The site on this XRE family transcriptional regulator from Limnoglobus roseus posed a problem of mixed chemistry. Its largely helical surface set acidic and basic side chains among small hydrophobic ones, so an antibody Fv had to accommodate both signs of charge while covering the nonpolar ground between them.

The target sequence was: MAAEQFRVTFADKLTALRVESGLTPQQLADKTGVPLATIRRLEAGKNKRSPSWGLVVRLAAGVGVPCRVFSVCWEQEEQAGETR

The starting Fv was: VH: QVQLTESGPGLVAPSQSLSITCTVSGFSLSEITVHWVRQPPGKGLEWLVVIFDRGKTNYNSALKSRLSISKDNSKSQVFLKMNSLQTDDTAMYYCARQHTMDYWGQGTTLTVSS VL: DIELTQSPATLSVTPGDSVSLSCRASQSVDIDLHWYQQKSHESPRLLIKYASVLLSGIPSRFSGSGSGTDFTLSINSVETEDFGMYFCQQVYTFPYTFGGGTKLEIK

Computed backbone of the complex, before any changes:
């Protein structure tokens, strides 16, 4: 119940942190070295799989947060995967 | 299931203040962004304010002098206050989550009547 | 503030017709534009995000296109449940703004 209630997608979290930081997608791309197309795809939720740890590290640095801020997305995904 | 529920006073006299509450379930409020949007009867939508998951805010500048947003993560509640109400503040008030606003509450009606 | 102009204000159609709704921004919003449907006495419902990405659960007869200043919502073969208001919203810059809406009504 509680774990399922914490479904926070990576797309939603990344977008919220980027906008809160006052960054456009292009500015985040420039700051992180992640291609703009990748950032746009991630924020639109077009990727069904979790981003790689290396990608998360770069994006977290770009929006000025520790990587663990994104951990809620992994914890929910890992719990769902274990039940399969 | 995600649910947002607005509650408020319904009817308020001009010059008074509004306080309305958005109660969130199905998500931890500390992990989501919440917006307030209003809609006067028979008219379009007006974005009012956002409060981010970490508590930063951004207000519609046209209303900023009269608006205040806050939240209590432990109660899963977001609070909107609006001062110096006028009849043209009569509207349905919605809360919605996230930048894409993929979930909306059912809204609460505010009538400002002289 | 970025102004969004929707046209036409009203479309009167028969079920089965195909329609296009226009949203024009006063300056570029890139692809940061969302489309909502609002039926009578209901909350808005997100249909399309980022100009062209259809939300899960929304019928495939809906599609979106455009970038910059000119955007289109298309409905291929309108069904009776599609009648209502349609709004565009830009999320490019604060304050976020909505268009004035297009009413889709039965002829």
């Amino acid at each position: 119940m509680a774990a399922e209630q914490f479904r926070v997608t990576f797309a939603d979290k990344l977008t919220a942190l980027r906008v809160e930081s006052g960054l456009t997608p292009q500015q985040l791309a420039d700051k992180t070295g992640v291609p703009l197309a990748t950032i746009r795809r991630l924020e639109a939720g077009k990727n069904k799989r979790s981003p790689s740890w290396g990608l998360v590290v770069r994006l977290a640095a770009g929006v000025g947060v520790p990587c663990r801020v994104f951990s809620v997305c992994w914890e929910q995904e890992e719990q769902a995967g274990e039940t399969r | 299931q995600v649910q947002l529920t607005e509650s408020g006073p319904g009817l308020v006299a001009p010059s008074q203040s509004l306080s309305i509450t958005c109660t969130v379930s199905g998500f931890s409020l500390s992990e989501i962004t919440v917006h307030w949007v209003r809609q006067p009867p028979g008219k379009g939508l007006e974005w009012l304010v956002v409060i981010f998951d970490r508590g930063k805010t951004n207000y519609n500048s046209a209303l900023k002098s009269r608006l205040s947003i806050s939240k209590d993560n432990s109660k899963s509640q977001v609070f909107l206050k609006m001062n110096s109400l006028q009849t043209d503040d009569t509207a349905m008030y919605y809360c919605a989550r996230q930048h894409t606003m993929d979930y909306w509450g059912q809204g609460t009606t505010l009538t400002v009547s002289s | 503030d970025i102004e969004l102009t929707q046209s036409p204000a009203t479309l009167s159609v028969t079920p089965g017709d195909s329609v296009s709704l226009s949203c024009r921004a006063s300056q570029s919003v890139d692809i940061d534009l969302h489309w909502y449907q609002q039926k009578s006495h209901e909350s808005p419902r997100l249909l399309i995000k980022y100009a062209s990405v259809l939300l899960s659960g929304i019928p495939s007869r809906f599609s979106g296109s455009g970038s910059g200043t000119d955007f289109t919502l298309s409905i291929n073969s309108v069904e009776t449940e599609d009648f209502g208001m349609y709004f565009c919203q830009q999320v490019y810059t604060f304050p976020y703004t909505f268009g004035g809406g297009t009413k889709l009504e039965i002829k």

All structures and outcomes described here were computed, and none was measured. Numbering is sequential along each chain; residues marked heavy or light belong to the antibody, and all others to the target. Each round was compared with the reference, the best design up to that point.

The first round introduced light Y50R in CDR-L2, where the tyrosine had rested against A44. The rank was essentially unchanged, and the starting design remained the reference. The Fv adopted a different pose, with the arginine grazing L17, V65 and V69, so the result said little about arginine at the original contact.

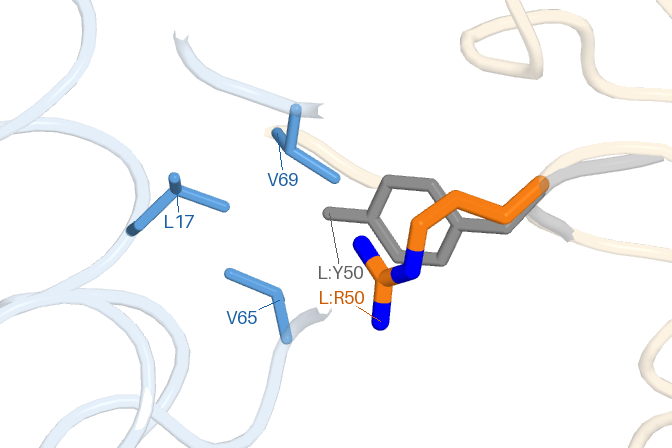
Light Y50R near target L17, V65 and V69, with the old binder laid onto the new pose; in all close-ups, old side chains are gray, new ones orange and target residues blue. Dashes in these pictures mark polar contacts in a single prediction; a bond that most other predictions lack is treated as absent in the text.

The second round combined heavy S28W in CDR-H1 with heavy F52Y in CDR-H2. The serine had brushed Q5, and the phenylalanine had lain against V19 and E20. This variant ranked lower. The pose shifted, neither new ring held a steady contact, and heavy F27 lost V8. Either the indole's bulk or the added hydroxyl could have unsettled the fit.

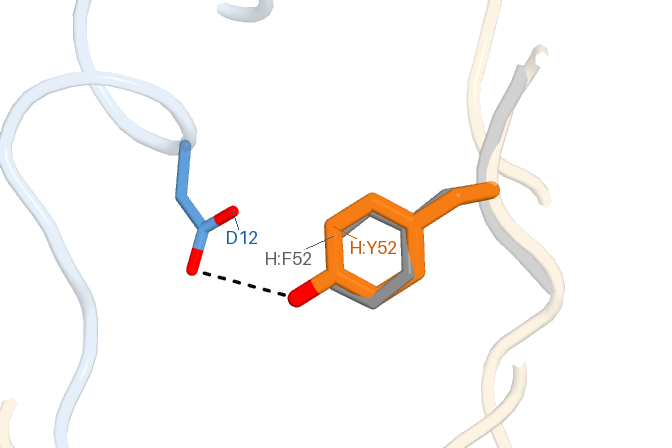
Heavy F52Y and target D12, with the old binder laid onto the new pose.

Light I31V and light D32N came next, altering two CDR-L1 residues that met R40, the first by packing and the second through a salt bridge. Predicted affinity decreased sharply, and the complex could not be modelled with confidence. Trimming a methyl group and neutralizing a charge together may have weakened the hold on R40, though their separate costs were unknown.

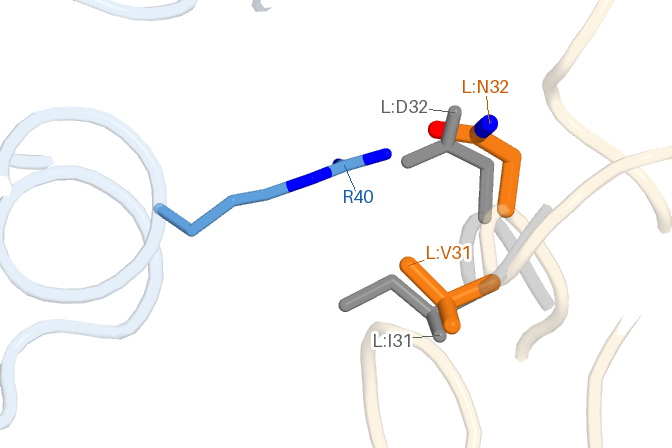
Light I31V and light D32N beside target R40, placed on the earlier pose.

In round four, heavy F52D replaced the ring over V19 and E20, while heavy R54G removed an arginine that packed against E20 and paired with its charge. The design ranked far lower and gave no reliable pose. A carboxylate near E20, with one fewer cation to offset it, was probably unfavorable, as was the loss of nonpolar surface.

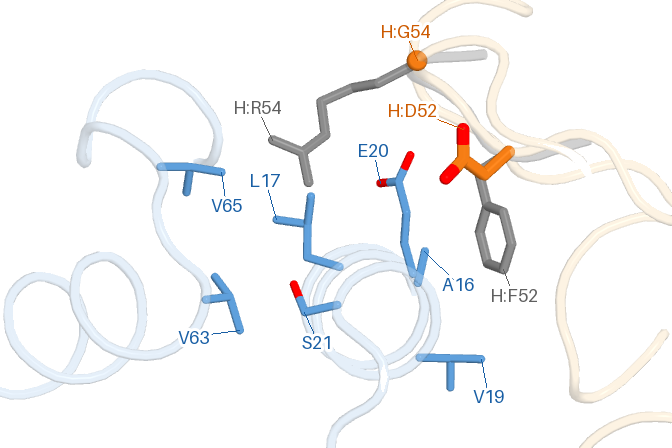
Heavy F52D and heavy R54G on the earlier pose, near target A16, L17, V19 and E20.

Round five paired heavy H99E, at a CDR-H3 residue lying against T15 and V19, with light L55E, at a CDR-L2 residue lacking stable target contact. A large decrease in predicted affinity followed, and the binding mode became uncertain. Burying an acid against valine would be costly, which made the heavy mutation the likelier, though unproven, cause.

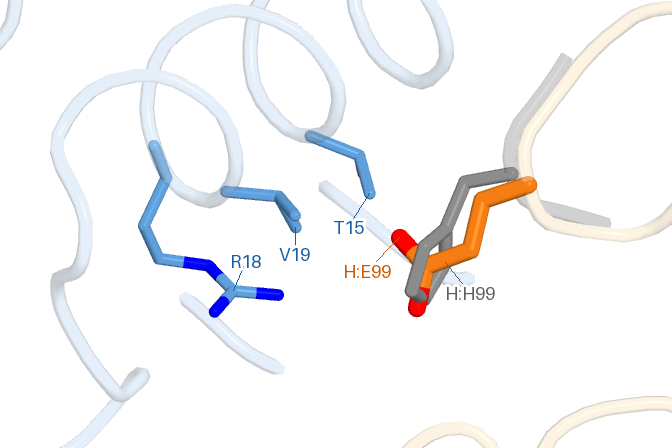
Heavy H99E on the earlier pose, with target T15, R18 and V19.

Heavy M101F in CDR-H3 and light T93I in CDR-L3 then changed two residues that had no consistent contact with the target. The pair ranked higher and was carried forward as the reference. Neither new side chain engaged the target, so contacts did not explain the gain. One or both may have steadied the loops through packing within the Fv.

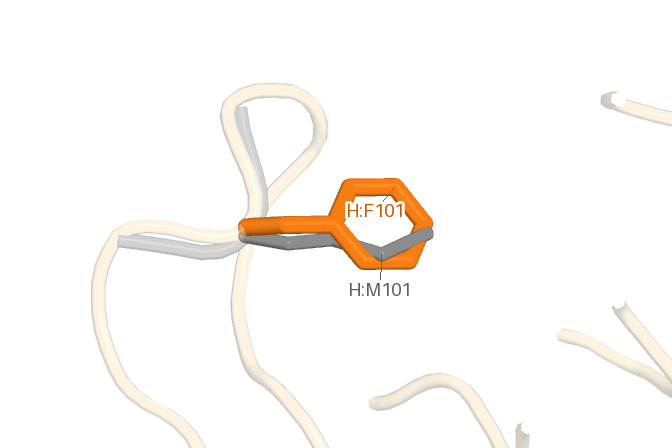
Heavy M101F, with no target residue close enough to be drawn.

The seventh round made heavy T33K in CDR-H1, where the threonine had only skimmed A16. Predicted affinity decreased. The lysine formed a salt bridge with D12, but in a different pose, suggesting that the longer side chain did not fit the existing arrangement and that the ion pair was insufficient compensation.

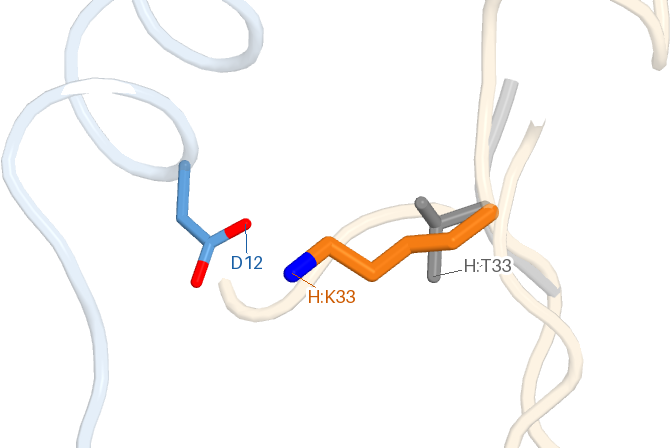
Heavy T33K and target D12, with the old binder laid onto the new pose.

Heavy I32V shortened the neighboring residue, which had been in faint contact with V8. The variant ranked level with the reference and was not retained. Valine touched V8 just as lightly, so the missing methyl group had apparently contributed little.

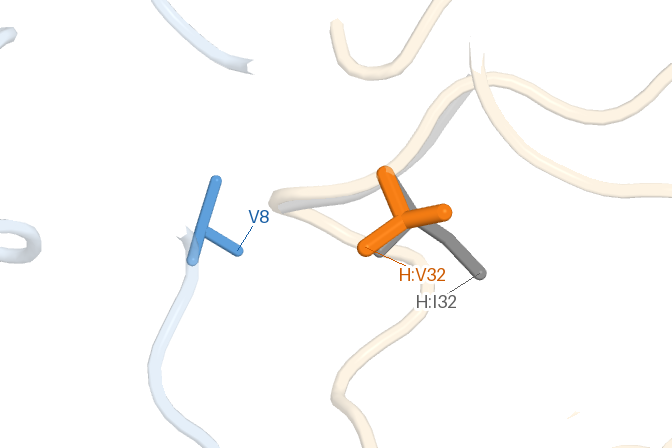
Heavy I32V beside target V8.

Round nine brought together heavy R54K and light V53L. The arginine had lain against L17 and E20, forming a salt bridge with the latter, and the CDR-L2 valine had met K46. The result ranked lower. In a shifted pose, the lysine hydrogen-bonded to the E43 backbone, the leucine lay against V65, and heavy K56 lost its hydrogen bond to the E20 backbone. Conserving charge and hydrophobicity had not preserved the contacts, perhaps because side-chain shape also mattered.

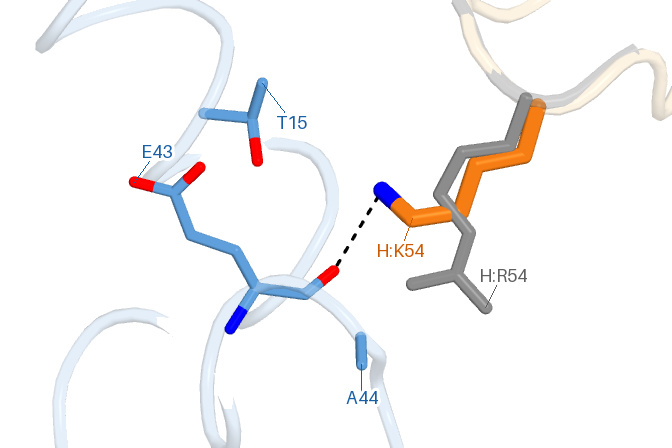
Heavy R54K with target T15, E43 and A44, the old binder laid onto the new pose.

In round ten, light D32Y put an aromatic ring in place of the aspartate paired with R40. Predicted affinity increased, and this design became the reference. The tyrosine packed against P25 and hydrogen-bonded to E43. Nearby, light D30 added packing with R40, light Y50 with E43, and light Y92 with T24. These gains probably outweighed the lost ion pair, especially as light D30 still supplied one. The asparagine of round three would have lacked both the ring and its reach.

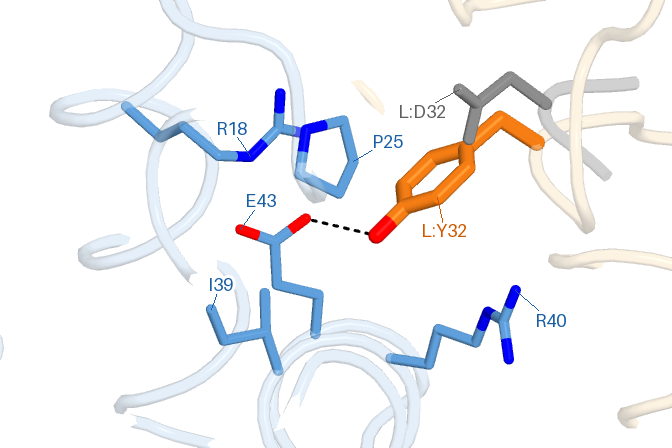
Light D32Y among target R18, P25, I39, R40 and E43.

Heavy R54Y was next combined with heavy R97L. The first arginine had contacted L17 and bridged to E20, while the second, in CDR-H3, had only grazed Q5. The variant ranked much lower. The tyrosine hydrogen-bonded to K13 and lay against V69, and the leucine brushed F6. Heavy I32 and heavy Q98 gained packing with F6, and heavy F52 with A16, but heavy Q98 lost D12. The new contacts seemingly could not replace the E20 salt bridge, although the leucine may have shared responsibility.

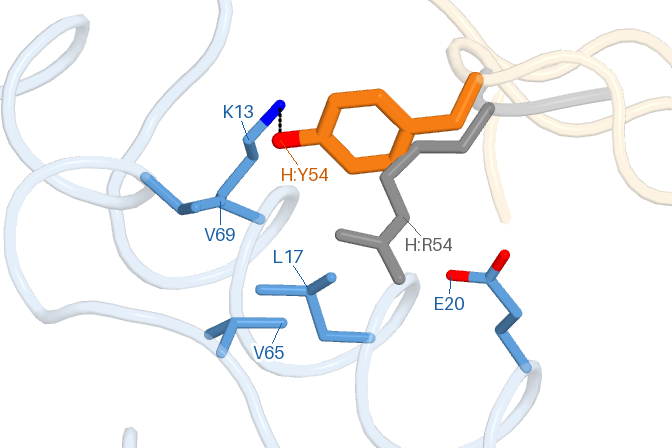
Heavy R54Y with target K13, L17, E20, V65 and V69.

Round twelve tested heavy F52K alone, exchanging the ring on V19 and E20 for a flexible cation. Predicted affinity decreased steeply. The lysine lay against E20 without forming a salt bridge and no longer covered V19. Heavy K56 lost its backbone hydrogen bond, although light Y32 gained packing with E43. Taken with the tyrosine and aspartate variants, this suggested that the position needed a wholly nonpolar side chain.

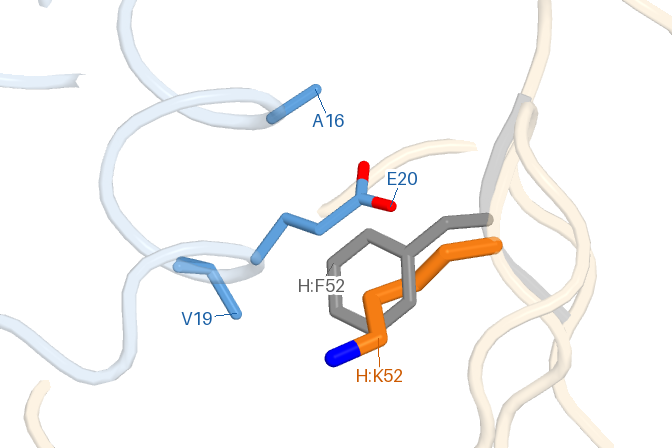
Heavy F52K near target A16, V19 and E20.

Light Y50D then replaced the tyrosine that by now covered both E43 and A44. It ranked below the reference. The aspartate scarcely reached either residue, while light D30 lost its packing with R40 and light V53 lost K46. A short acid beside E43 probably offered too little surface and some repulsion, drawbacks that the arginine of round one did not share.

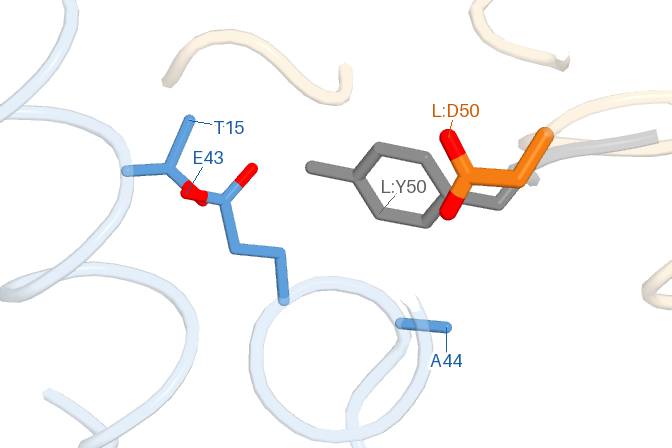
Light Y50D near target T15, E43 and A44.

Round fourteen introduced heavy T33Y at the threonine that lightly touched A16. Here predicted affinity decreased. The ring did settle against A16, but heavy H99 lost A16 and V19, and heavy Q98 lost D12. As with lysine, a larger residue seemed to gain one contact at the expense of the surrounding fit.

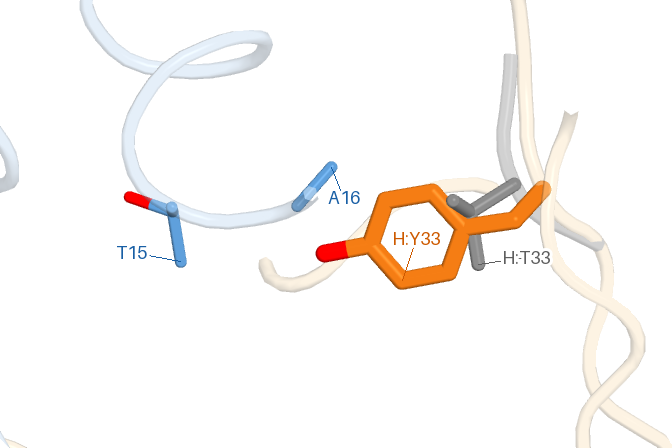
Heavy T33Y beside target T15 and A16.

Heavy Y103W in CDR-H3 was then paired with light I31T; the tyrosine had skimmed Q5, and the isoleucine had rested on R40. The rank barely moved, and the reference stood. The tryptophan grazed F6, the threonine kept only slight contact with R40, and heavy Q98 gained a hydrogen bond to D12. Small gains and losses may have cancelled.

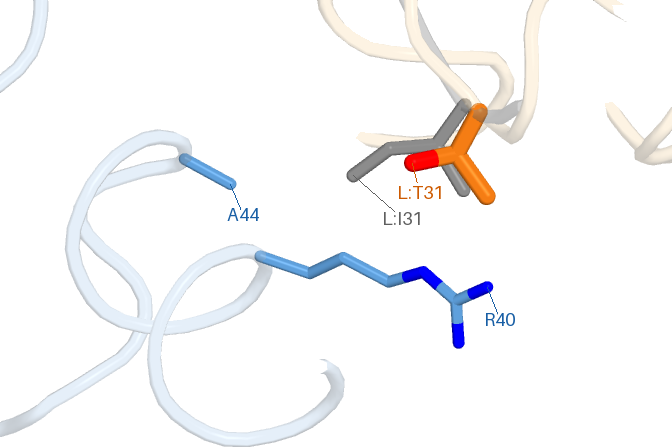
Light I31T near target R40 and A44.

In round sixteen, light D30T altered the CDR-L1 aspartate that packed against R40 and formed a salt bridge with it. The design ranked far lower. The threonine made no lasting target contact. With light Y32 already in place, this mutation had removed the remaining acidic partner of R40, a likely reason for so large a loss.

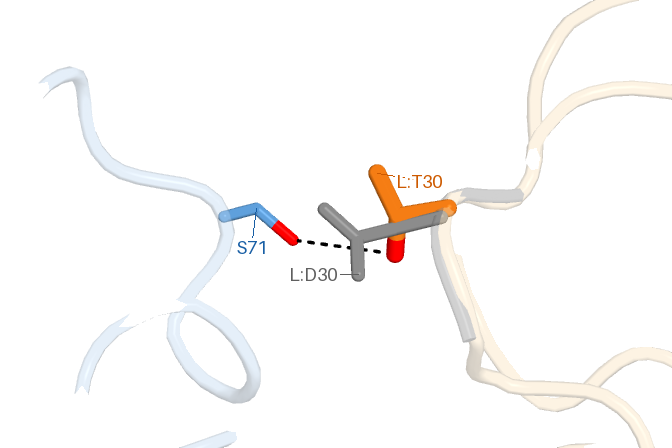
Light D30T and target S71, with the old binder laid onto the new pose.

The best design was therefore that of round ten, carrying heavy M101F, light T93I and light D32Y. It ranked far higher than the start, and its interface was predicted with confidence.

Its sequence was: VH: QVQLTESGPGLVAPSQSLSITCTVSGFSLSEITVHWVRQPPGKGLEWLVVIFDRGKTNYNSALKSRLSISKDNSKSQVFLKMNSLQTDDTAMYYCARQHTFDYWGQGTTLTVSS VL: DIELTQSPATLSVTPGDSVSLSCRASQSVDIYLHWYQQKSHESPRLLIKYASVLLSGIPSRFSGSGSGTDFTLSINSVETEDFGMYFCQQVYIFPYTFGGGTKLEIK

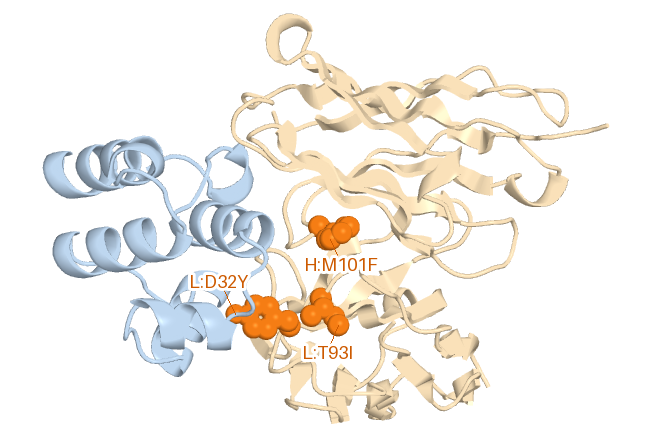
The final complex, with the target pale blue, the binder pale orange and the side chains that differ from the start as orange spheres.

Overall, the predictions favored charged partners for R40 and E20, with ring-bearing residues over the surface between them. R40 called for an acid at light position 30, supported by a tyrosine at light 32 reaching P25 and E43 and another at light 50 covering E43 and A44. Around E20, they favored phenylalanine at heavy 52 and arginine at heavy 54, although the arginine was never changed alone. Heavy H99 and light F94 also covered V19, heavy K56 bonded to the E20 backbone, and heavy D53 paired with K13. Away from the contacts, heavy F101 and light I93 were favored as a pair. The predictions argued against charged residues over V19, an acid at light 50, larger side chains at heavy 33, and any new contact won by displacing established ones.